The starting design, a 94-residue minibinder, sat with its fourth and fifth strands and nearby loops against a putative transcriptional regulator from Acidilobus.

Target sequence: MLAMAEDEWVKSKLQEVLEKISSEDKRITPQRVLLTKLILSKVKEHASLKELFDAAQEELPRVGISTVYNTIKMLESMGIVDTFIVNDKLRIDQPIPHINVYCLDSDKIFDVDGDVASTVMDSLKSKGLNVKKIVVEAYCSGEKKEDRGPGDSISNLI

Starting sequence: DEDDDDELKIKVEQDRDDDGNYVFRLTIEVDGKEAEARVELDRDGDVDVDEDNENGLEVIVELEQDDDGYVNLRVARTPGSKFQEVRVKPERAQ

Backbone model:
Amino acid sequence: MLAMAEDEWVKSKLQEVLEKISSEDKRITPQRVLLTKLILSKVKEHASLKELFDAAQEELPRVGISTVYNTIKMLESMGIVDTFIVNDKLRIDQPIPHINVYCLDSDKIFDVDGDVASTVMDSLKSKGLNVKKIVVEAYCSGEKKEDRGPGDSISNLI
Amino acid sequence: DEDDDDELKIKVEQDRDDDGNYVFRLTIEVDGKEAEARVELDRDGDVDVDEDNENGLEVIVELEQDDDGYVNLRVARTPGSKFQEVRVKPERAQ
């Protein structure tokens, strides 16, 4: 069930990638297709290069990390994914303006969506900024210290 | 030898495969560790990289083509570190 919904989204996005590759007269190989599908399937997780490489080796035991890296860079050059470096790791991301939170205590990344994200983006746009990306560094454990107050985490994101 | 051991030592050898594609063979060394890479550039400009990192050194290898017929072989230990470049002109077979 879950794999069926993700397959449809990934299949649609993969079709877009293959059309872009063809329009640039570049070869489409089975390995490139598999790696593209894998990368697309982990965009919303903000997978690191290492995580993608480990996952790729499960399907392609002889694949090298350079092949995974170069596939990511190809997709980035086509506007299909975005990348950023945090804590010396290359992470993949959706190529749209949004807010990422990097958790200093767990090395995890999640997105801020909904009304909070819209408010922040609108405020920055009202200042004349054409925002590409916002990365917030935070402690995400939810540790509540008496000197921080109940709403500090939410307030600091705004 | 403490400071000098951080820089990658990159040796590049050139060859052609049976189809006439350019092949670059890299030997990369630092801190007594070694990695090897085979970079193939075909006639359509497509690049394939096959590295052997099992000798204790993991590297990322990239080929970047210049308009003047040169290529840059770019090597880094991590995606966040500075890539070292070797600029070469693909050789004709002799």
């Amino acid at each position: 069930m879950l794999a069926m919904a993700e397959d449809e989204w990934v299949k649609s996005k993969l079709q877009e990638v293959l059309e872009k590759i063809s329009s640039e007269d570049k070869r489409i190989t089975p390995q490139r297709v598999l790696l593209t599908k894998l990368i697309l399937s982990k965009v919303k997780e903000h997978a690191s290069l290492k995580e993608l490489f480990d996952a790729a080796q499960e399907e392609l035991p002889r694949v090298g990390i350079s092949t995974v890296y170069n596939t990511i860079k190809m997709l980035e050059s086509m506007g299909i994914v975005d990348t950023f470096i945090v804590n010396d790791k290359l992470r993949i991301d959706q190529p749209i303006p949004h807010i990422n939170v990097y958790c200093l205590d767990s090395d995890k990344i999640f997105d801020v969506d909904g009304d909070v994200a819209s408010t922040v983006m609108d405020s920055l746009k009202s200042k004349g900024l054409n925002v590409k990306k916002i990365v917030v560094e935070a402690y995400c454990s939810g540790e509540k210290k008496e000197d921080r107050g109940p709403g500090d985490s939410i307030s600091n994101l705004i | 030898d403490e400071d000098d051991d951080d820089e990658l030592k990159i040796k590049v050898e050139q060859d052609r495969d049976d189809d006439g594609n350019y092949v670059f063979r890299l030997t990369i060394e630092v801190d007594g560790k070694e990695a090897e890479a085979r970079v193939e550039l075909d006639r359509d400009g497509d690049v394939d990289v096959d590295e052997d990192n099992e000798n204790g050194l993991e590297v990322i290898v990239e080929l970047e083509q210049d308009d003047d017929g040169y290529v840059n072989l770019r090597v880094a230990r991590t995606p966040g570190s500075k890539f070292q470049e070797v600029r070469v002109k693909p050789e004709r077979a002799q």

Most contacts fell on the target helix that begins at I65 and carries S66, T67, Y69 and N70, while a binder loop reached the target's L49 and L90. All structures and outcomes here were predicted rather than measured, so real binding may differ. Each design made one swap in the baseline, the best binder up to that point.

E51D shortened a strand 4 glutamate that lay against the target's G64 and hydrogen-bonded to the backbone of I65 and S66 and to the S66 side chain. The predicted verdict was essentially unchanged binding, so the baseline stayed. Aspartate kept its bonds to S66, though not to I65. Either acid probably suits the exposed backbone NH groups at the start of a helix.

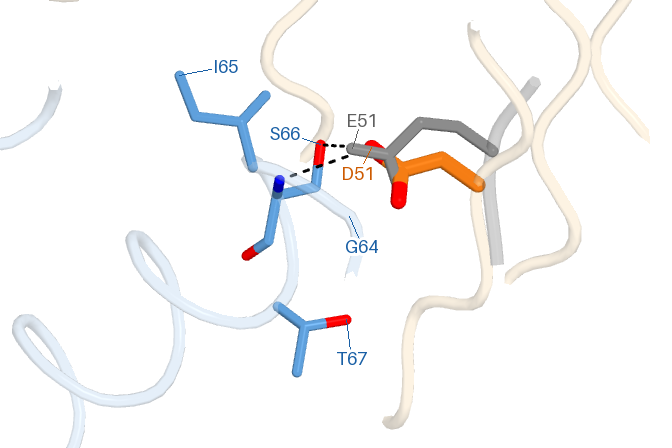
E51D beside the target's G64, I65, S66 and T67, with the old side chain gray, the new one orange and target residues blue. The close-ups each come from a single predicted structure, whose polar contacts are dashed; only those that persist from model to model count as bonds in the text.

V61E put an acid on strand 5, where valine's backbone hydrogen-bonded to the target's S66 and N70. The variant showed greatly reduced binding in the model. Those bonds survived and the glutamate added one to S66, but the binder's E51 lost its bond to the S66 backbone. Holding a charge in a formerly nonpolar spot may have cost more than the new bond repaid.

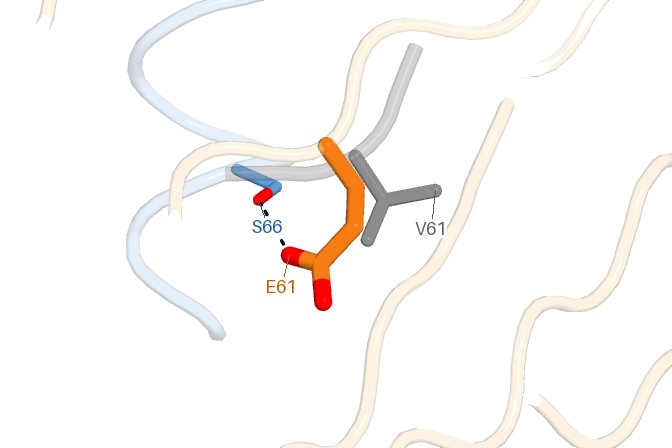
V61E next to the target's S66.

E51R reversed the charge on the residue bonded to the target's I65 and S66. There was reason to expect much weaker binding. No reliable pose emerged, plausibly because a long cation is a poor partner for the partly positive start of a helix.

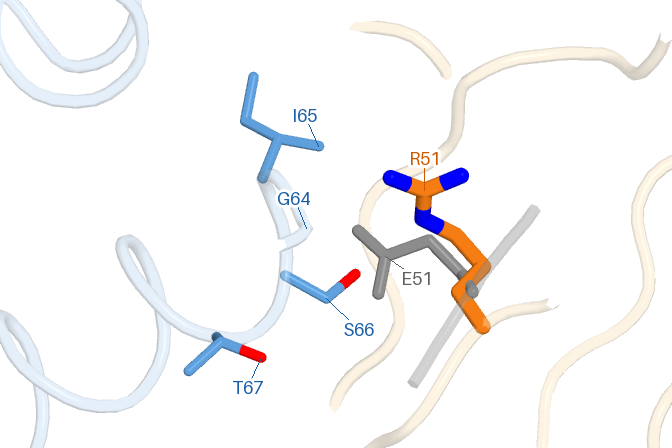
E51R with the target's G64, I65, S66 and T67.

P79W replaced a loop proline that rested on the target's L49 and L90. Compared with the baseline, this binder showed a large loss of predicted affinity. It could not be placed with confidence. Tryptophan may have been too bulky, or the loop may have needed proline's rigidity.

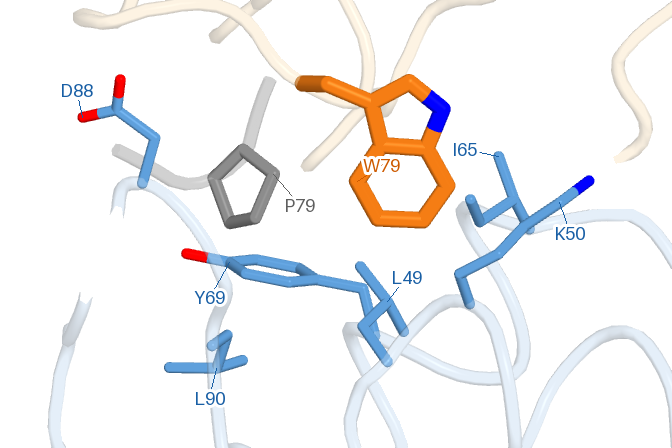
P79W laid onto the earlier pose, near the target's L49, I65, Y69 and L90.

I60T put a smaller, polar residue on strand 5, where isoleucine leaned on the target's Y69. Under this swap, the modelled interface became far weaker. The pose was uncertain, suggesting that threonine could not supply the nonpolar surface the tyrosine ring needed.

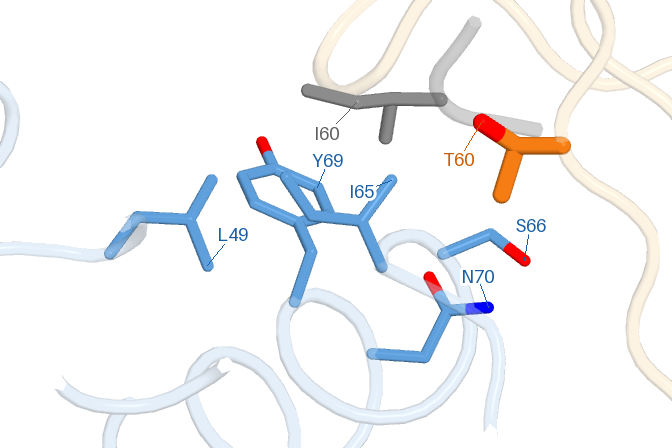
I60T among the target's L49, I65, S66, Y69 and N70.

D46N removed the charge from a strand 4 aspartate that only grazed the target's R27. Afterward, the binder's computed affinity was about level with the baseline, which was retained. Asparagine grazed R27 too, so the charge apparently mattered little in this pose.

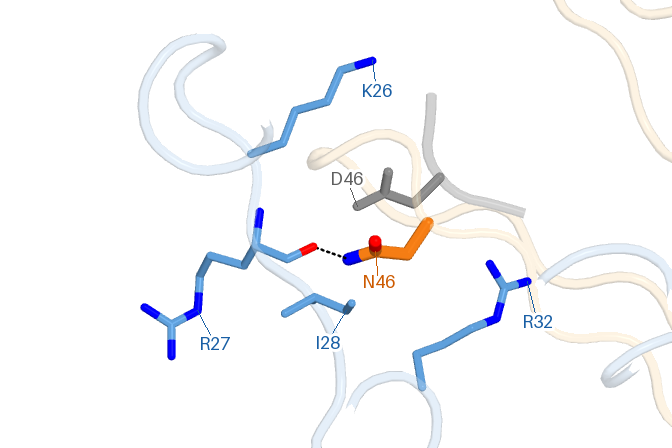
D46N near the target's K26, R27, I28 and R32.

I60F set an aromatic ring in place of the isoleucine against the target's Y69. The model's verdict was sharply reduced binding, with no dependable pose. Since phenylalanine is also hydrophobic, size and shape seemed to matter as well.

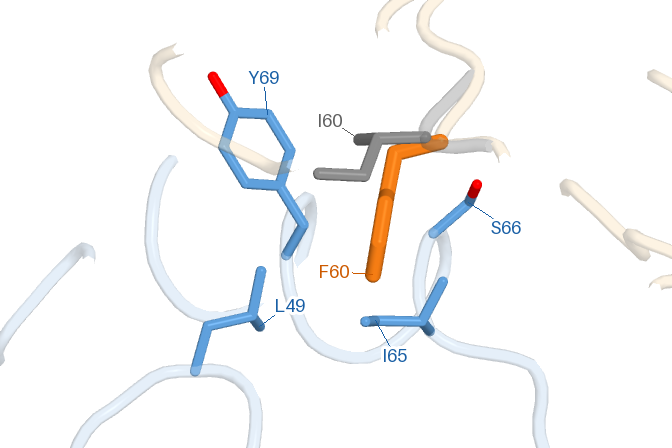
I60F laid onto the earlier pose, with the target's L49, I65, S66 and Y69.

E58Q neutralized a loop glutamate that lay against the target's I65. The variant showed improved predicted binding and became the baseline. Glutamine made the same contact, so the contacts did not explain the gain, though a neutral amide may sit more easily beside a hydrophobic side chain.

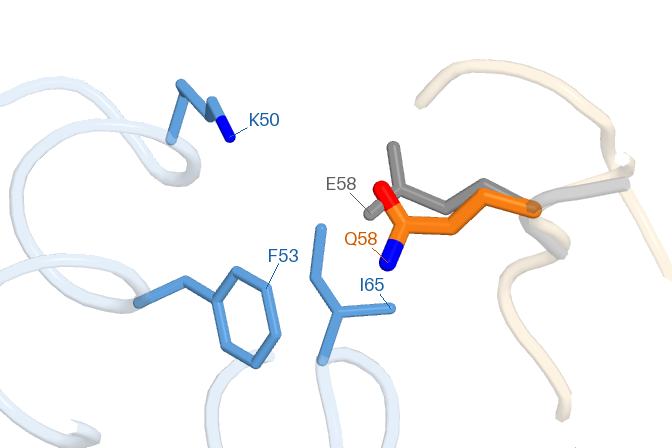
E58Q near the target's K50, F53 and I65.

V49E changed a strand 4 valine that touched the target's S66 and hydrogen-bonded through its backbone to T67. Binding was expected to be weaker. Glutamate kept both contacts and added a bond to the T67 backbone, but the binder's Q58 left the target's I65, and P79 left the target's L49. Fitting the longer, charged side chain may have shifted the binder.

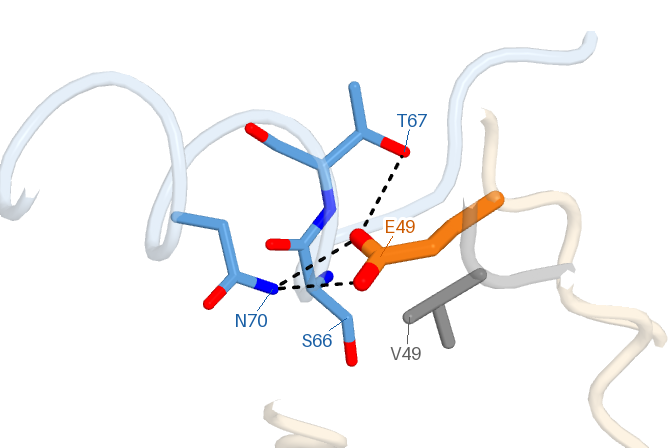
The binder's V49E with the target's S66, T67 and N70.

E51Q kept the length but removed the charge of the glutamate bonded to the target's I65 and S66. Relative to the baseline, the binder lost predicted affinity. Glutamine only brushed those residues, and the binder's V47 lost its backbone bond to the target's R32. Since aspartate had been tolerated, charge seemed more important here than length.

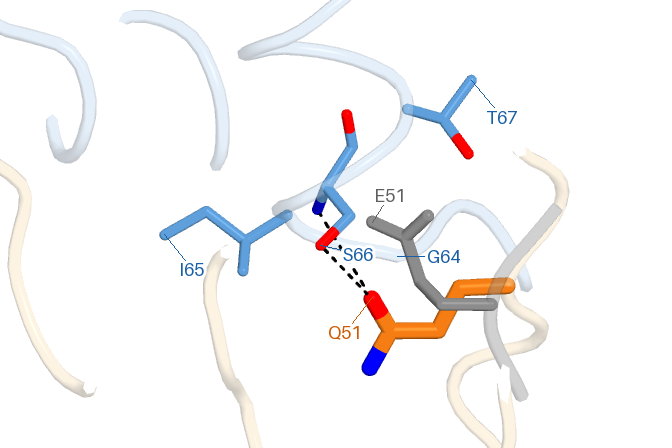
E51Q by the target's G64, I65, S66 and T67, with the old binder laid onto the new pose.

I60A cut the side chain against the target's Y69 back to a methyl group. The computed interface became much weaker, and no convincing pose was found. Alanine probably left a gap. Together with threonine and phenylalanine, it pointed to a close fit for isoleucine.

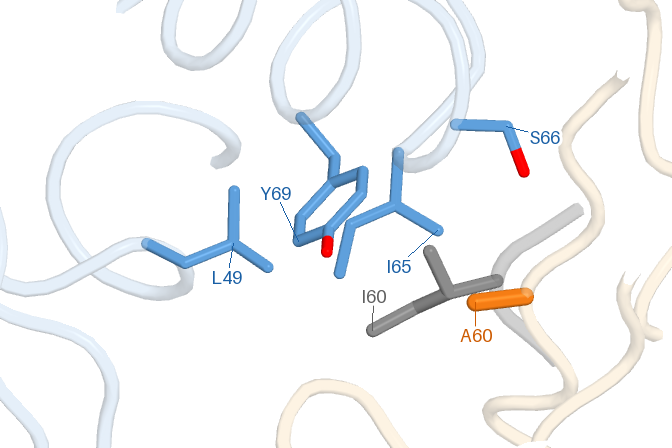
I60A laid onto the earlier pose, beside the target's L49, I65, S66 and Y69.

E51V put a nonpolar branch where glutamate bonded to the target's I65 and S66. After the swap, predicted affinity fell far below the baseline. The model could not settle on a pose, likely because valine's side chain offers the helix end no hydrogen bonds.

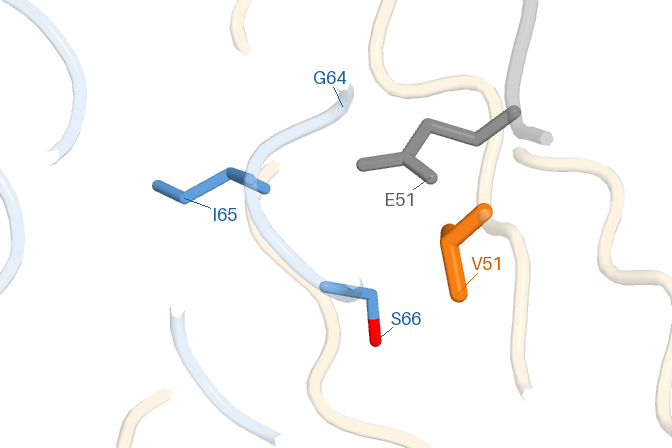
E51V with the target's G64, I65 and S66.

Q58N shortened the loop amide resting on the target's I65. The predicted verdict was reduced binding. Asparagine still touched I65, leaving the cause unclear, but glutamine's extra methylene may have made for a better fit.

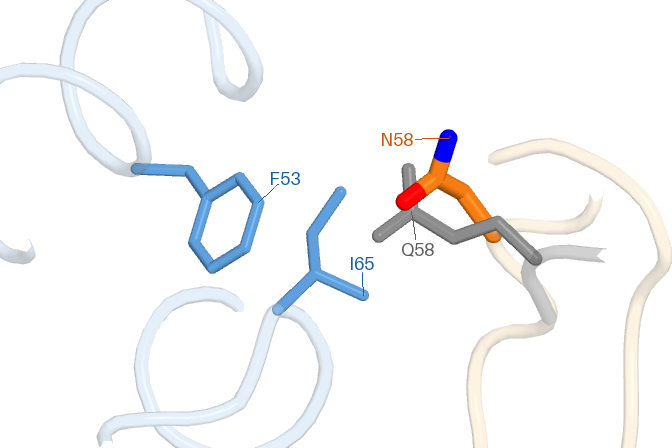
Q58N beside the target's F53 and I65.

E51K placed a flexible cation where glutamate met the target's G64, I65 and S66. The variant showed far poorer modelled binding and had no trustworthy pose. This matched arginine and supported the idea that the helix end prefers an acid.

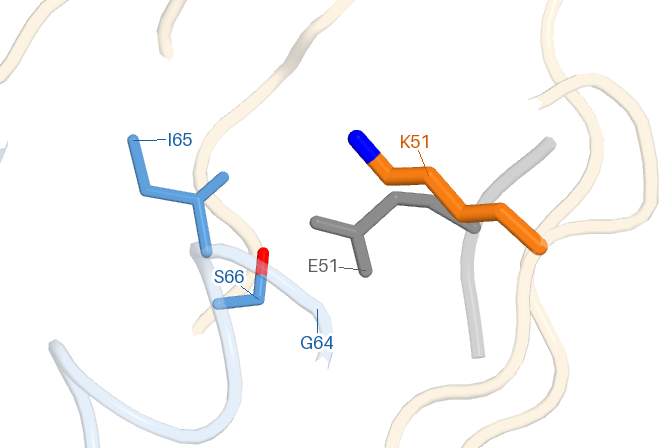
E51K with the target's G64, I65 and S66.

E62H exchanged a strand 5 glutamate that lay on the target's Y69 for histidine. There were grounds to expect stronger binding, and this design became the baseline. Histidine touched Y69, N70 and K73. The binder's D46 gained a salt bridge to the target's R32, L63 a backbone bond to N70, and D44 a contact with K26, while E51 and Q58 lost their hold on I65. The ring's broader contact may have settled the binder further along the helix.

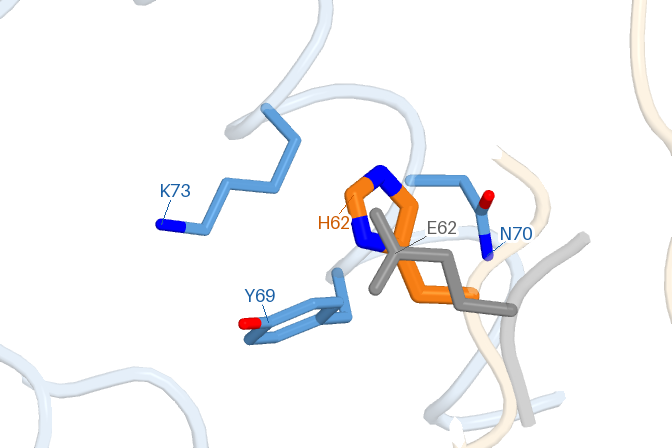
E62H against the target's Y69, N70 and K73.

D44Y replaced a loop aspartate that lay against the target's K26 and R27. Compared with the baseline, predicted affinity dropped. Tyrosine touched only R27, and the binder's L63 lost its bond to the target's N70, although E51 regained its bond to I65. A small acid probably suited these basic residues better.

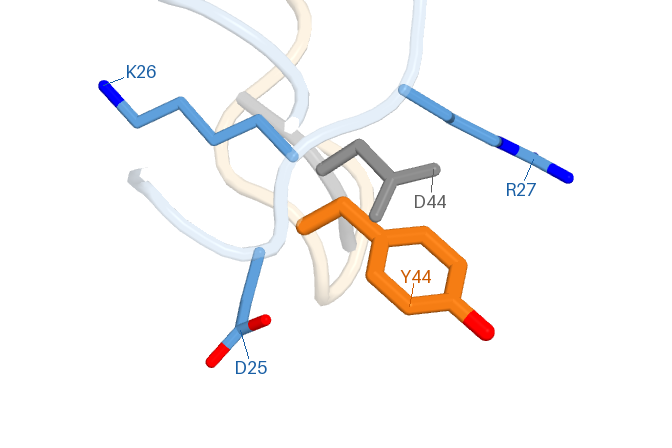
D44Y near the target's D25, K26 and R27.

V61I added a methylene to the valine whose backbone bonded to the target's S66 and N70. Under this swap, the modelled interface became stronger, and it was kept. The backbone bonds held, the binder's D48 gained hydrogen bonds to the target's Q31 and T67, and I60 reached I65, though P79 left the target's L49. Unlike glutamate, isoleucine preserved a nonpolar, strand-favoring branch, and its extra bulk may have improved the seating.

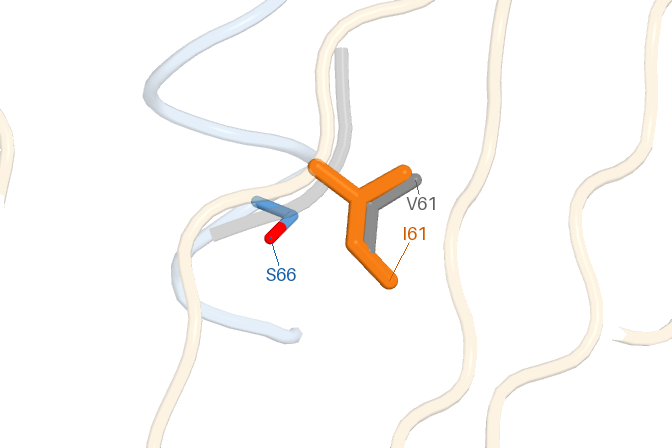
V61I next to the target's S66.

The best design overall was E58Q+E62H+V61I. It had a confidently modelled interface and was predicted to bind far better than the start.

Final sequence: DEDDDDELKIKVEQDRDDDGNYVFRLTIEVDGKEAEARVELDRDGDVDVDEDNENGLQVIIHLEQDDDGYVNLRVARTPGSKFQEVRVKPERAQ

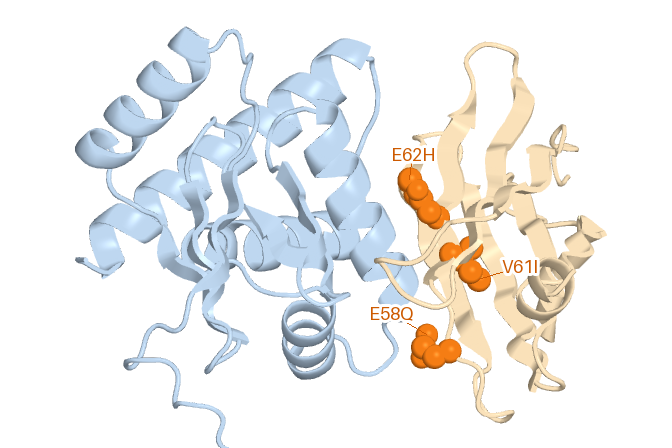
The final complex, with the target pale blue, the binder pale orange and the changed side chains as orange spheres.

Overall, the predictions favored a binder whose strand backbones, at positions 47, 49, 61 and 63, hydrogen-bonded to the target's R32, S66, T67 and N70. They favored an acid at binder position 51 for the helix start, isoleucine at 60 against Y69, and histidine at 62 by Y69 and K73. Branched nonpolar residues did best at 49 and 61, glutamine at 58, proline at 79 by the target's L90, and aspartate at 44 by K26 and R27. The charge at 46 appeared dispensable, but was tested only before its salt bridge formed.

The predictions argued against neutral or positive residues at 51, smaller or aromatic ones at 60, and large rings at 44 or 79. They also disfavored glutamate at 49 or 61, even though it added a hydrogen bond in each case.